# Mutating a minibinder against ribosomal protein L7Ae/L30e/S12e/Gadd45

The target was ribosomal protein L7Ae/L30e/S12e/Gadd45 from Peptococcaceae.

Target sequence: MLQPMYQLLGLACRAGKLVSGDLAVKDAVAGGKGKLLLIAGDCSERTSNNFKQLALKYKIPLLECSTKADLGGSIGKTPRSVAVVIGDDFAQGVLKAAENGGVSVVKL

Starting binder sequence: SSLLARLLSIYILLQQAIEEGNKEKAPRLQREFRRALDEFAESVSRRRKKGKGKKKKSKKRSRREEDEEEFLERLVEELRRELERLERELQ

All structures and effects described here came from computation, and none was measured in an experiment.

## Mutant 1: Gln15→Ile, Leu79→Tyr, Arg85→Asp

Combining Gln15→Ile, Leu79→Tyr and Arg85→Asp gave a mutant that ranked far worse than the starting design, which remained the baseline. Originally, binder Gln15 lay against target Pro4 and Gln7, binder Leu79 against target Leu11, and binder Arg85 near the similarly charged target Arg14. The mutant could not be placed reliably on the target. A β-branched isoleucine in a helix or a bulky tyrosine might have spoiled the fit, but neither was isolated.

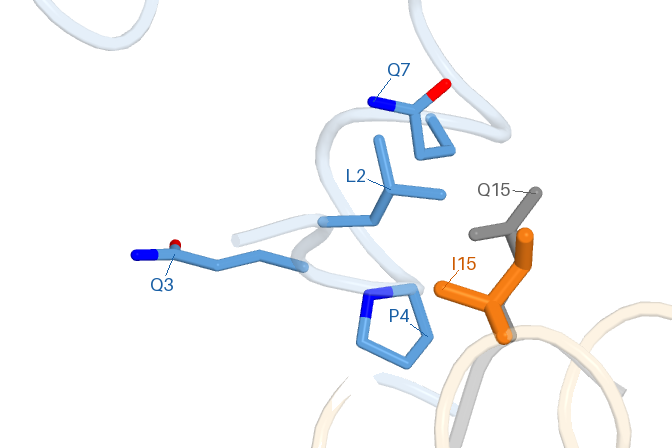
Gln15→Ile is shown with the old side chain in gray, the new one in orange, and target Leu2, Gln3, Pro4 and Gln7 in blue. In every panel, a dashed line is a polar contact in that particular model; a bond that most other predictions lack is treated as absent in the text.

## Mutant 2: Ile12→Val, Leu13→Asp, Glu78→Ala

Predicted binding was about the same with Ile12→Val, Leu13→Asp and Glu78→Ala, so none was kept. The shorter Val12 lost target Leu8 but retained Gly93 and Ala97 and reached Lys96. Ala78 gave up a salt bridge to target Arg14, while Asp13 formed one with target Lys96 and binder Gln16 gained a hydrogen bond to target Asn100. Gains and losses may have cancelled.

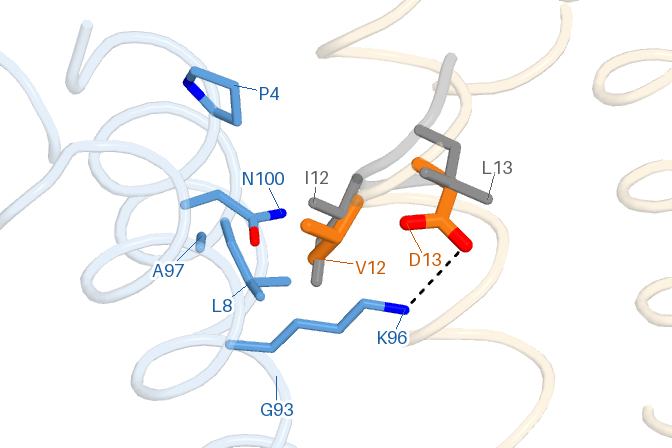
Ile12→Val and Leu13→Asp appear with target Leu8, Gly93, Lys96, Ala97 and Asn100.

## Mutant 3: Tyr11→His, Leu79→Phe

Together, Tyr11→His and Leu79→Phe were expected to reduce affinity greatly and were discarded. Binder Tyr11 had covered target Gln7, Leu8 and Leu11, with binder Leu79 meeting the same Leu11. No dependable binding arrangement emerged for the mutant. The smaller, more polar histidine may have covered those leucines poorly, or a ring at binder position 79 may again have been too bulky.

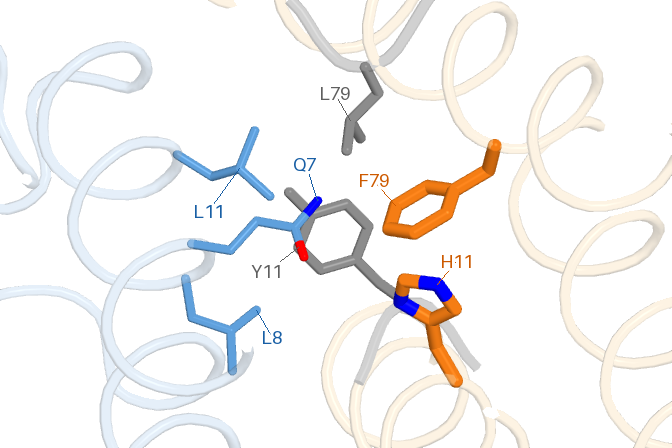
Tyr11→His and Leu79→Phe are drawn with target Gln7, Leu8 and Leu11.

## Mutant 4: Glu19→Tyr

The single mutation Glu19→Tyr ranked better and became the baseline. Glutamate had touched target Met1 and Gln3, whereas tyrosine lay along Met1, Leu2, Gln3 and Pro4. Its broad ring probably suited this largely nonpolar end of the target chain better than a carboxylate did. Elsewhere, binder Ser1 gained a backbone hydrogen bond to target Asp89.

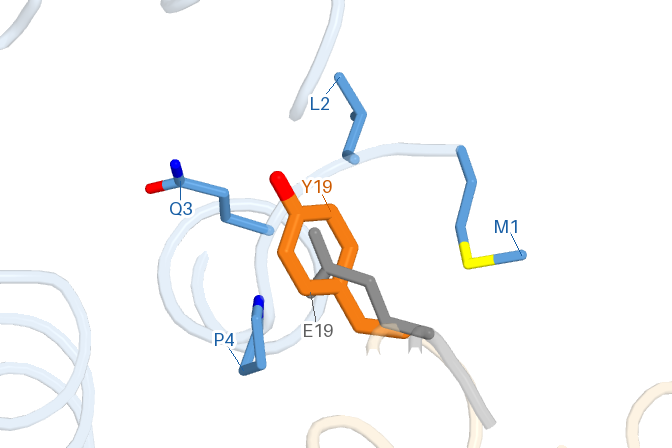
Glu19→Tyr is shown beside target Met1, Leu2, Gln3 and Pro4.

## Mutant 5: Arg74→Asp

Arg74→Asp left the ranking essentially unchanged and was not adopted. The arginine had only grazed target Arg14, Ala15 and Gly16, and the aspartate made no lasting contact, although binder Glu82 now touched target Leu11. Charge reversal near a target arginine can look attractive, but this position was probably too peripheral to benefit.

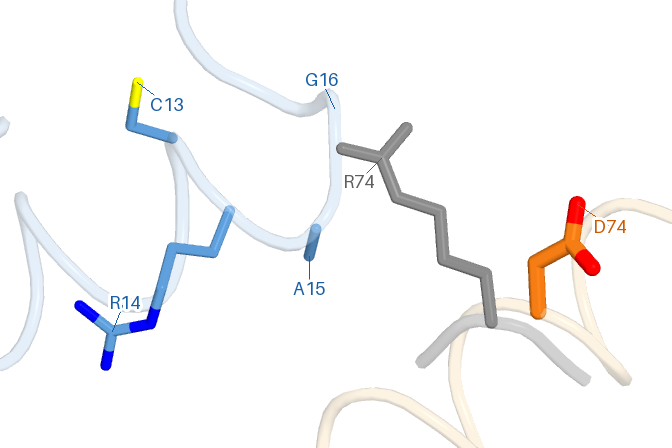
Arg74→Asp appears with target Cys13, Arg14, Ala15 and Gly16.

## Mutant 6: Leu4→Asn, Gln16→Asp

With Leu4→Asn and Gln16→Asp, predicted binding was weaker, and the baseline stood. Asn4 still met target Asp89, but Asp16 only brushed target Pro4 and Asn100, where glutamine had rested on Pro4. Binder Arg74 gained contact with target Ala15. The shorter reach at position 16 could explain the loss, as could the lower helix propensity of both new residues.

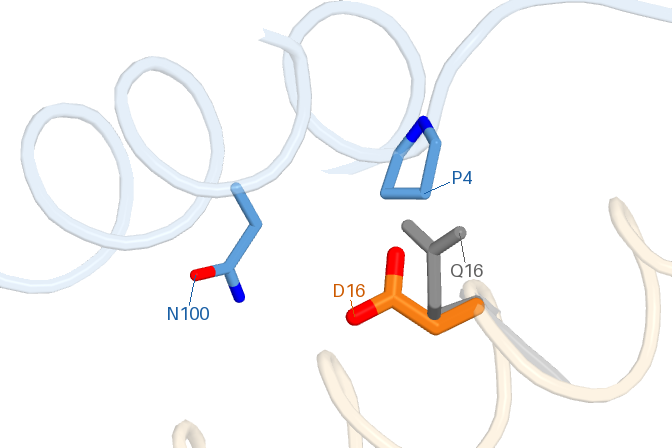
Gln16→Asp is drawn with target Pro4 and Asn100.

## Mutant 7: Ser1→Lys, Gln15→His, Glu78→Trp

The mutant carrying Ser1→Lys, Gln15→His and Glu78→Trp was far inferior by the score and was dropped. The original residues had supplied, respectively, a backbone hydrogen bond to target Asp89, contact with target Pro4 and Gln7, and a salt bridge to target Arg14. The new complex was too uncertain to interpret. Replacing a charge partner with a large tryptophan was one plausible cause.

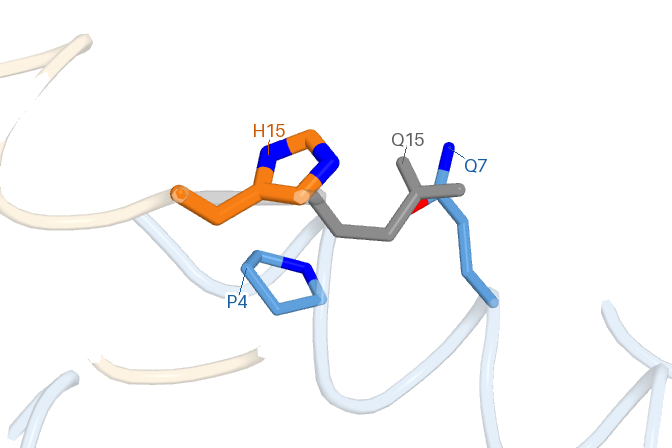
Gln15→His is shown with target Pro4 and Gln7.

## Mutant 8: Gln15→Leu, Arg74→Lys

Gln15→Leu with Arg74→Lys ranked level with the baseline, which was retained. Leu15 kept the contacts with target Pro4 and Gln7, suggesting that an amide was unnecessary there. Lys74 formed a hydrogen bond to the backbone of target Arg14, and binder Arg85 formed one to target Gln7. Exposed hydrogen bonds compete with water, which may be why they added so little.

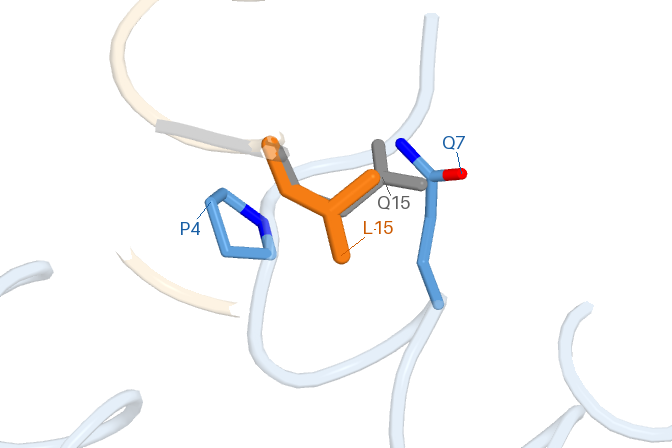
Gln15→Leu appears beside target Pro4 and Gln7.

## Mutant 9: Tyr19→Thr

Predicted binding became much weaker with Tyr19→Thr, so tyrosine stayed. Contact along target Met1 through Pro4 shrank to a glancing touch on Gln3, and binder Ser1 lost its backbone hydrogen bond to target Asp89. Alongside the earlier result for glutamate, this single mutation suggested that position 19 needed a large surface to lay against the target's N-terminus.

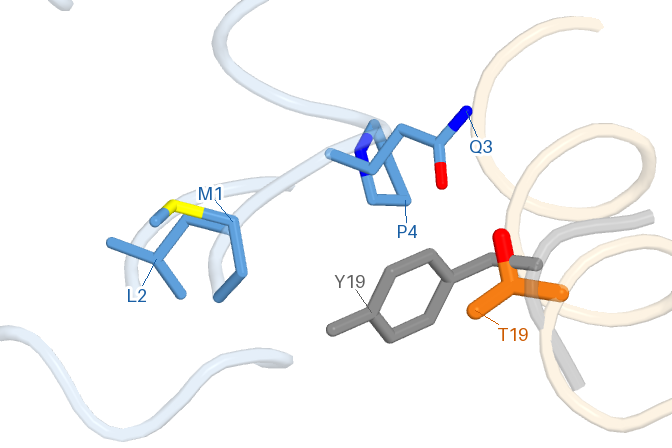
Tyr19→Thr is drawn with target Met1, Leu2, Gln3 and Pro4.

## Mutant 10: Ala5→Leu, Tyr11→Thr

Ala5→Leu plus Tyr11→Thr ranked far worse and was set aside. Binder Ala5 had scarcely reached target Asp89, whereas binder Tyr11 had spanned target Gln7, Leu8 and Leu11. As in mutant 3, no trustworthy placement was found. Loss of the tyrosine was the common feature and a likely cause, although another mutation accompanied it each time.

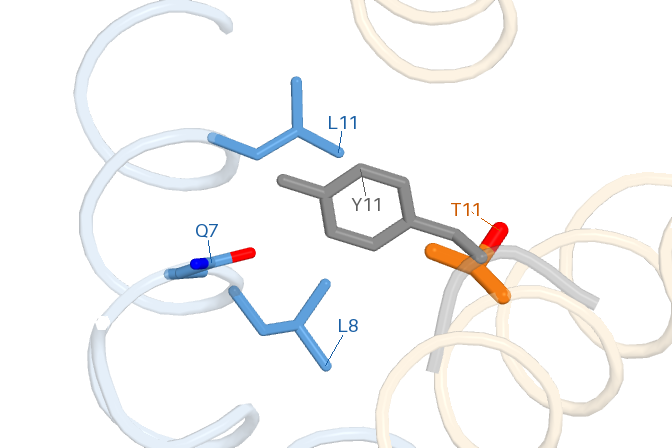
Tyr11→Thr is shown with target Gln7, Leu8 and Leu11.

## Mutant 11: Ile12→Val, Arg47→Phe, Arg74→Lys

Ile12→Val, Arg47→Phe and Arg74→Lys were expected to leave affinity much as it was, and were not carried forward. Of the isoleucine's target partners, Leu8, Gly93 and Ala97, valine kept only Ala97. Position 47 had no persistent contact before or after, and Lys74 made none this time. Position 12 apparently tolerated a slightly smaller hydrophobic side chain.

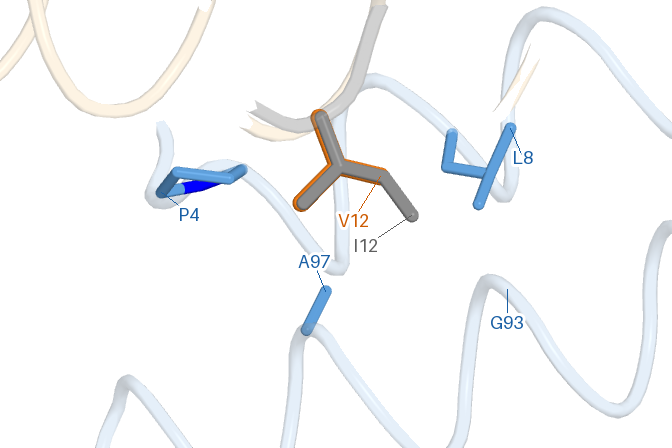
Ile12→Val appears with target Pro4, Leu8, Gly93 and Ala97.

## Mutant 12: Arg74→Gln

By the score, Arg74→Gln was about equal to the baseline and did not replace it. The faint contacts with target Arg14, Ala15 and Gly16 disappeared, and binder Glu82 again reached target Leu11. Positive, negative and neutral residues had now performed alike at position 74, as would fit a site on the rim of the interface.

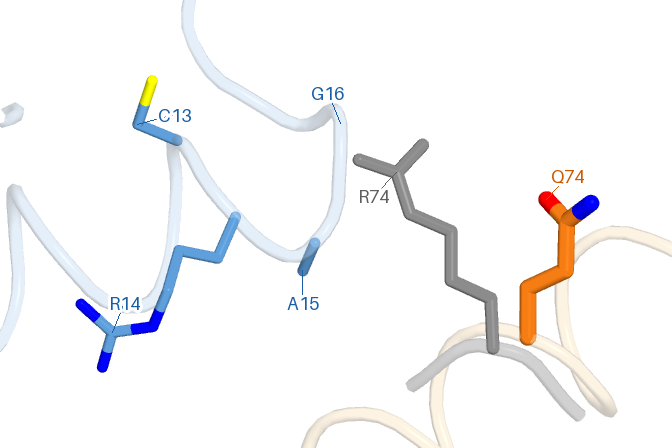
Arg74→Gln is drawn with target Cys13, Arg14, Ala15 and Gly16.

## Mutant 13: Gln15→His

On its own, Gln15→His made no appreciable difference to predicted binding and was not kept. Histidine sat against target Pro4 and Gln7 as glutamine had, and binder Leu75 gained contact with target Leu11. The large loss in mutant 7 therefore probably involved Ser1→Lys, Glu78→Trp or both.

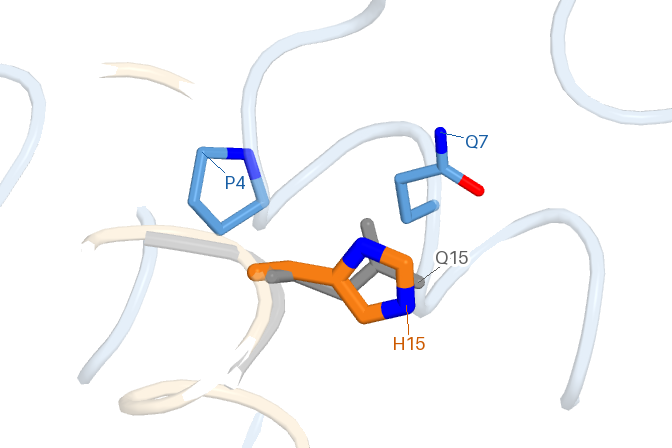
Gln15→His appears next to target Pro4 and Gln7.

## Mutant 14: Gln15→Leu, Arg74→Lys, Glu82→Asp

The combination of Gln15→Leu, Arg74→Lys and Glu82→Asp was superior by the score, and all three entered the baseline. Leu15 stayed on target Pro4 and Gln7, Lys74 skimmed target Arg14 and Ala15, and Asp82 preserved the salt bridge to target Arg14. Binder Leu75 gained contact with target Leu11, and binder Arg85 a hydrogen bond to target Gln7.

Mutant 8 had differed only in lacking Glu82→Asp, so that mutation made the difference in this background. The shorter acid may have held the salt bridge with less loss of flexibility, though the contacts alone did not explain the gain.

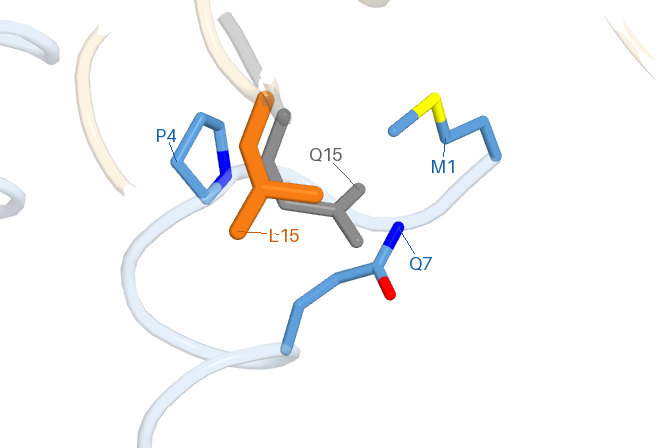
Gln15→Leu is shown with target Met1, Pro4 and Gln7.

## Mutant 15: Leu4→Ile, Leu79→Gln

Leu4→Ile and Leu79→Gln were together expected to enhance affinity, and both were carried forward. Ile4 still rested on target Asp89 and Gln79 on target Leu11, while binder Leu75 lost contact with target Phe90. These contacts offered no clear reason for the improvement, and neither mutation was tested alone. Glutamine may have fitted by laying its methylene groups against the target leucine while leaving its amide in water.

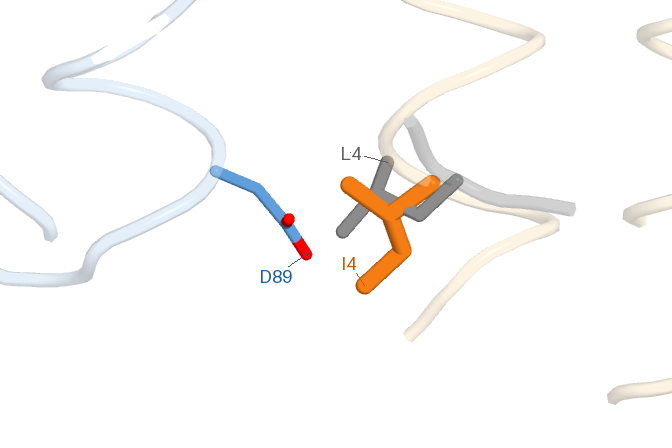
Leu4→Ile is drawn beside target Asp89.

## Mutant 16: Ser2→Thr, Ser62→Ala

After Ser2→Thr and Ser62→Ala, the design ranked far worse, and the baseline was unchanged. Neither position, one in the binder's first helix and the other in a loop, made consistent target contact before or after. Yet binder Phe71 lost target Lys17, binder Gln79 lost target Leu11, and binder Asp82 lost its salt bridge to target Arg14. The binder's third helix may have shifted, for reasons the contacts did not reveal.

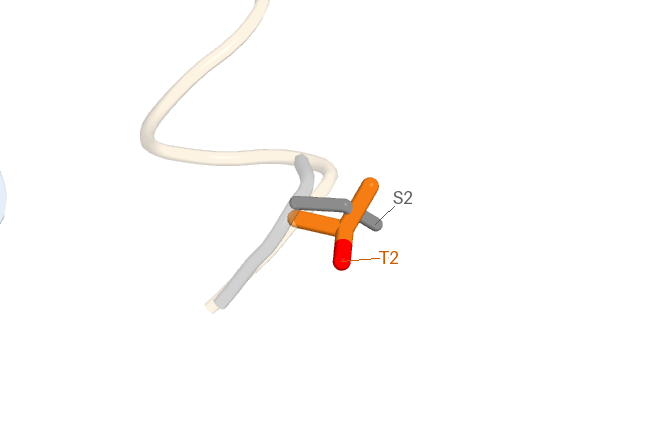
Ser2→Thr is shown with no target residue near enough to be drawn.

## Mutant 17: Ile4→Asn, Leu75→Ser

Pairing Ile4→Asn with Leu75→Ser made predicted binding far weaker, and neither was kept. Binder Ile4 had contacted target Asp89, and binder Leu75 target Leu11, but the mutant had no well-defined position on the target. Both mutations exchanged a hydrophobic side chain for a small polar one, which could have undermined the interface or the binder's own fold.

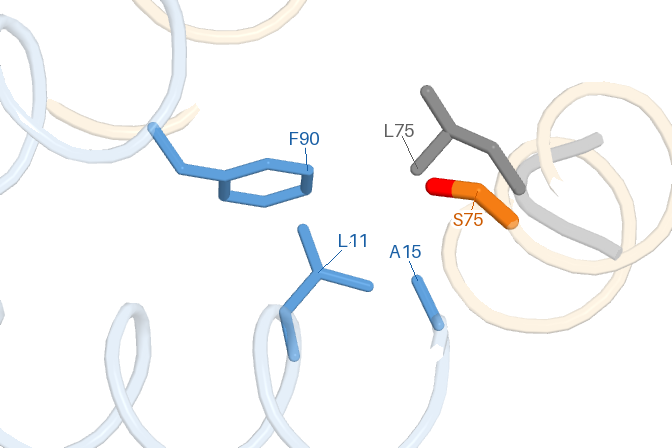
Leu75→Ser is shown with target Leu11, Ala15 and Phe90, with the mutant superimposed on the baseline's pose.

## The final design and what the target wants

The best design was mutant 15, which ranked far better than the start and had a confidently predicted interface. It carried Leu4→Ile, Gln15→Leu, Glu19→Tyr, Arg74→Lys, Leu79→Gln and Glu82→Asp.

Final binder sequence: SSLIARLLSIYILLLQAIYEGNKEKAPRLQREFRRALDEFAESVSRRRKKGKGKKKKSKKRSRREEDEEEFLEKLVEEQRRDLERLERELQ

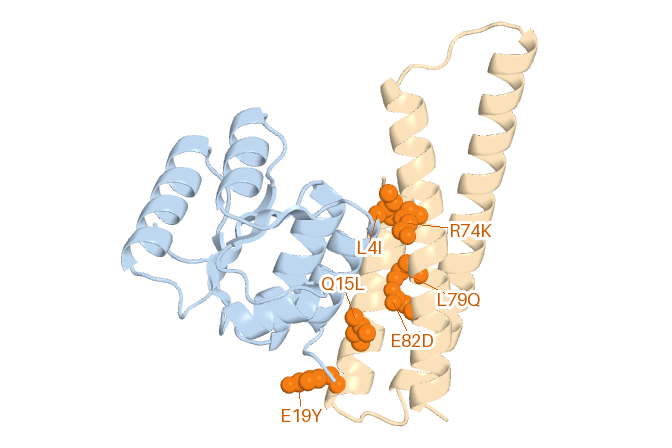
The whole final complex is shown with the target in pale blue, the binder in pale orange and the side chains that differ from the start as orange spheres.

The predictions favored a largely hydrophobic face on the binder's first helix. The clearest preference was for tyrosine at position 19, which in the final design lay on target Leu2, Gln3 and Pro4 and hydrogen-bonded to Gln3. Binder Tyr11 covered target Leu8 and Leu11. Aliphatic residues at binder positions 4, 8 and 12 lined the target helix bearing Asp89, Phe90, Gly93 and Ala97. Over target Pro4, binder position 15 accepted leucine, glutamine or histidine, with glutamine retained at 16.

On the third helix, the favored design placed Phe71 against target Ala15, Lys17 and Phe90, and Leu75 and Gln79 against target Leu11. Acids at binder positions 78 and 82 paired with target Arg14, with aspartate preferred at 82, while position 74 tolerated varied charges.

The predictions argued most directly against threonine at binder position 19. With less certainty, because the mutations came in groups, they also disfavored replacing Tyr11, aromatic rings at 78 or 79, small polar residues at 4, 16 or 75, and changing Ser2 and Ser62 together.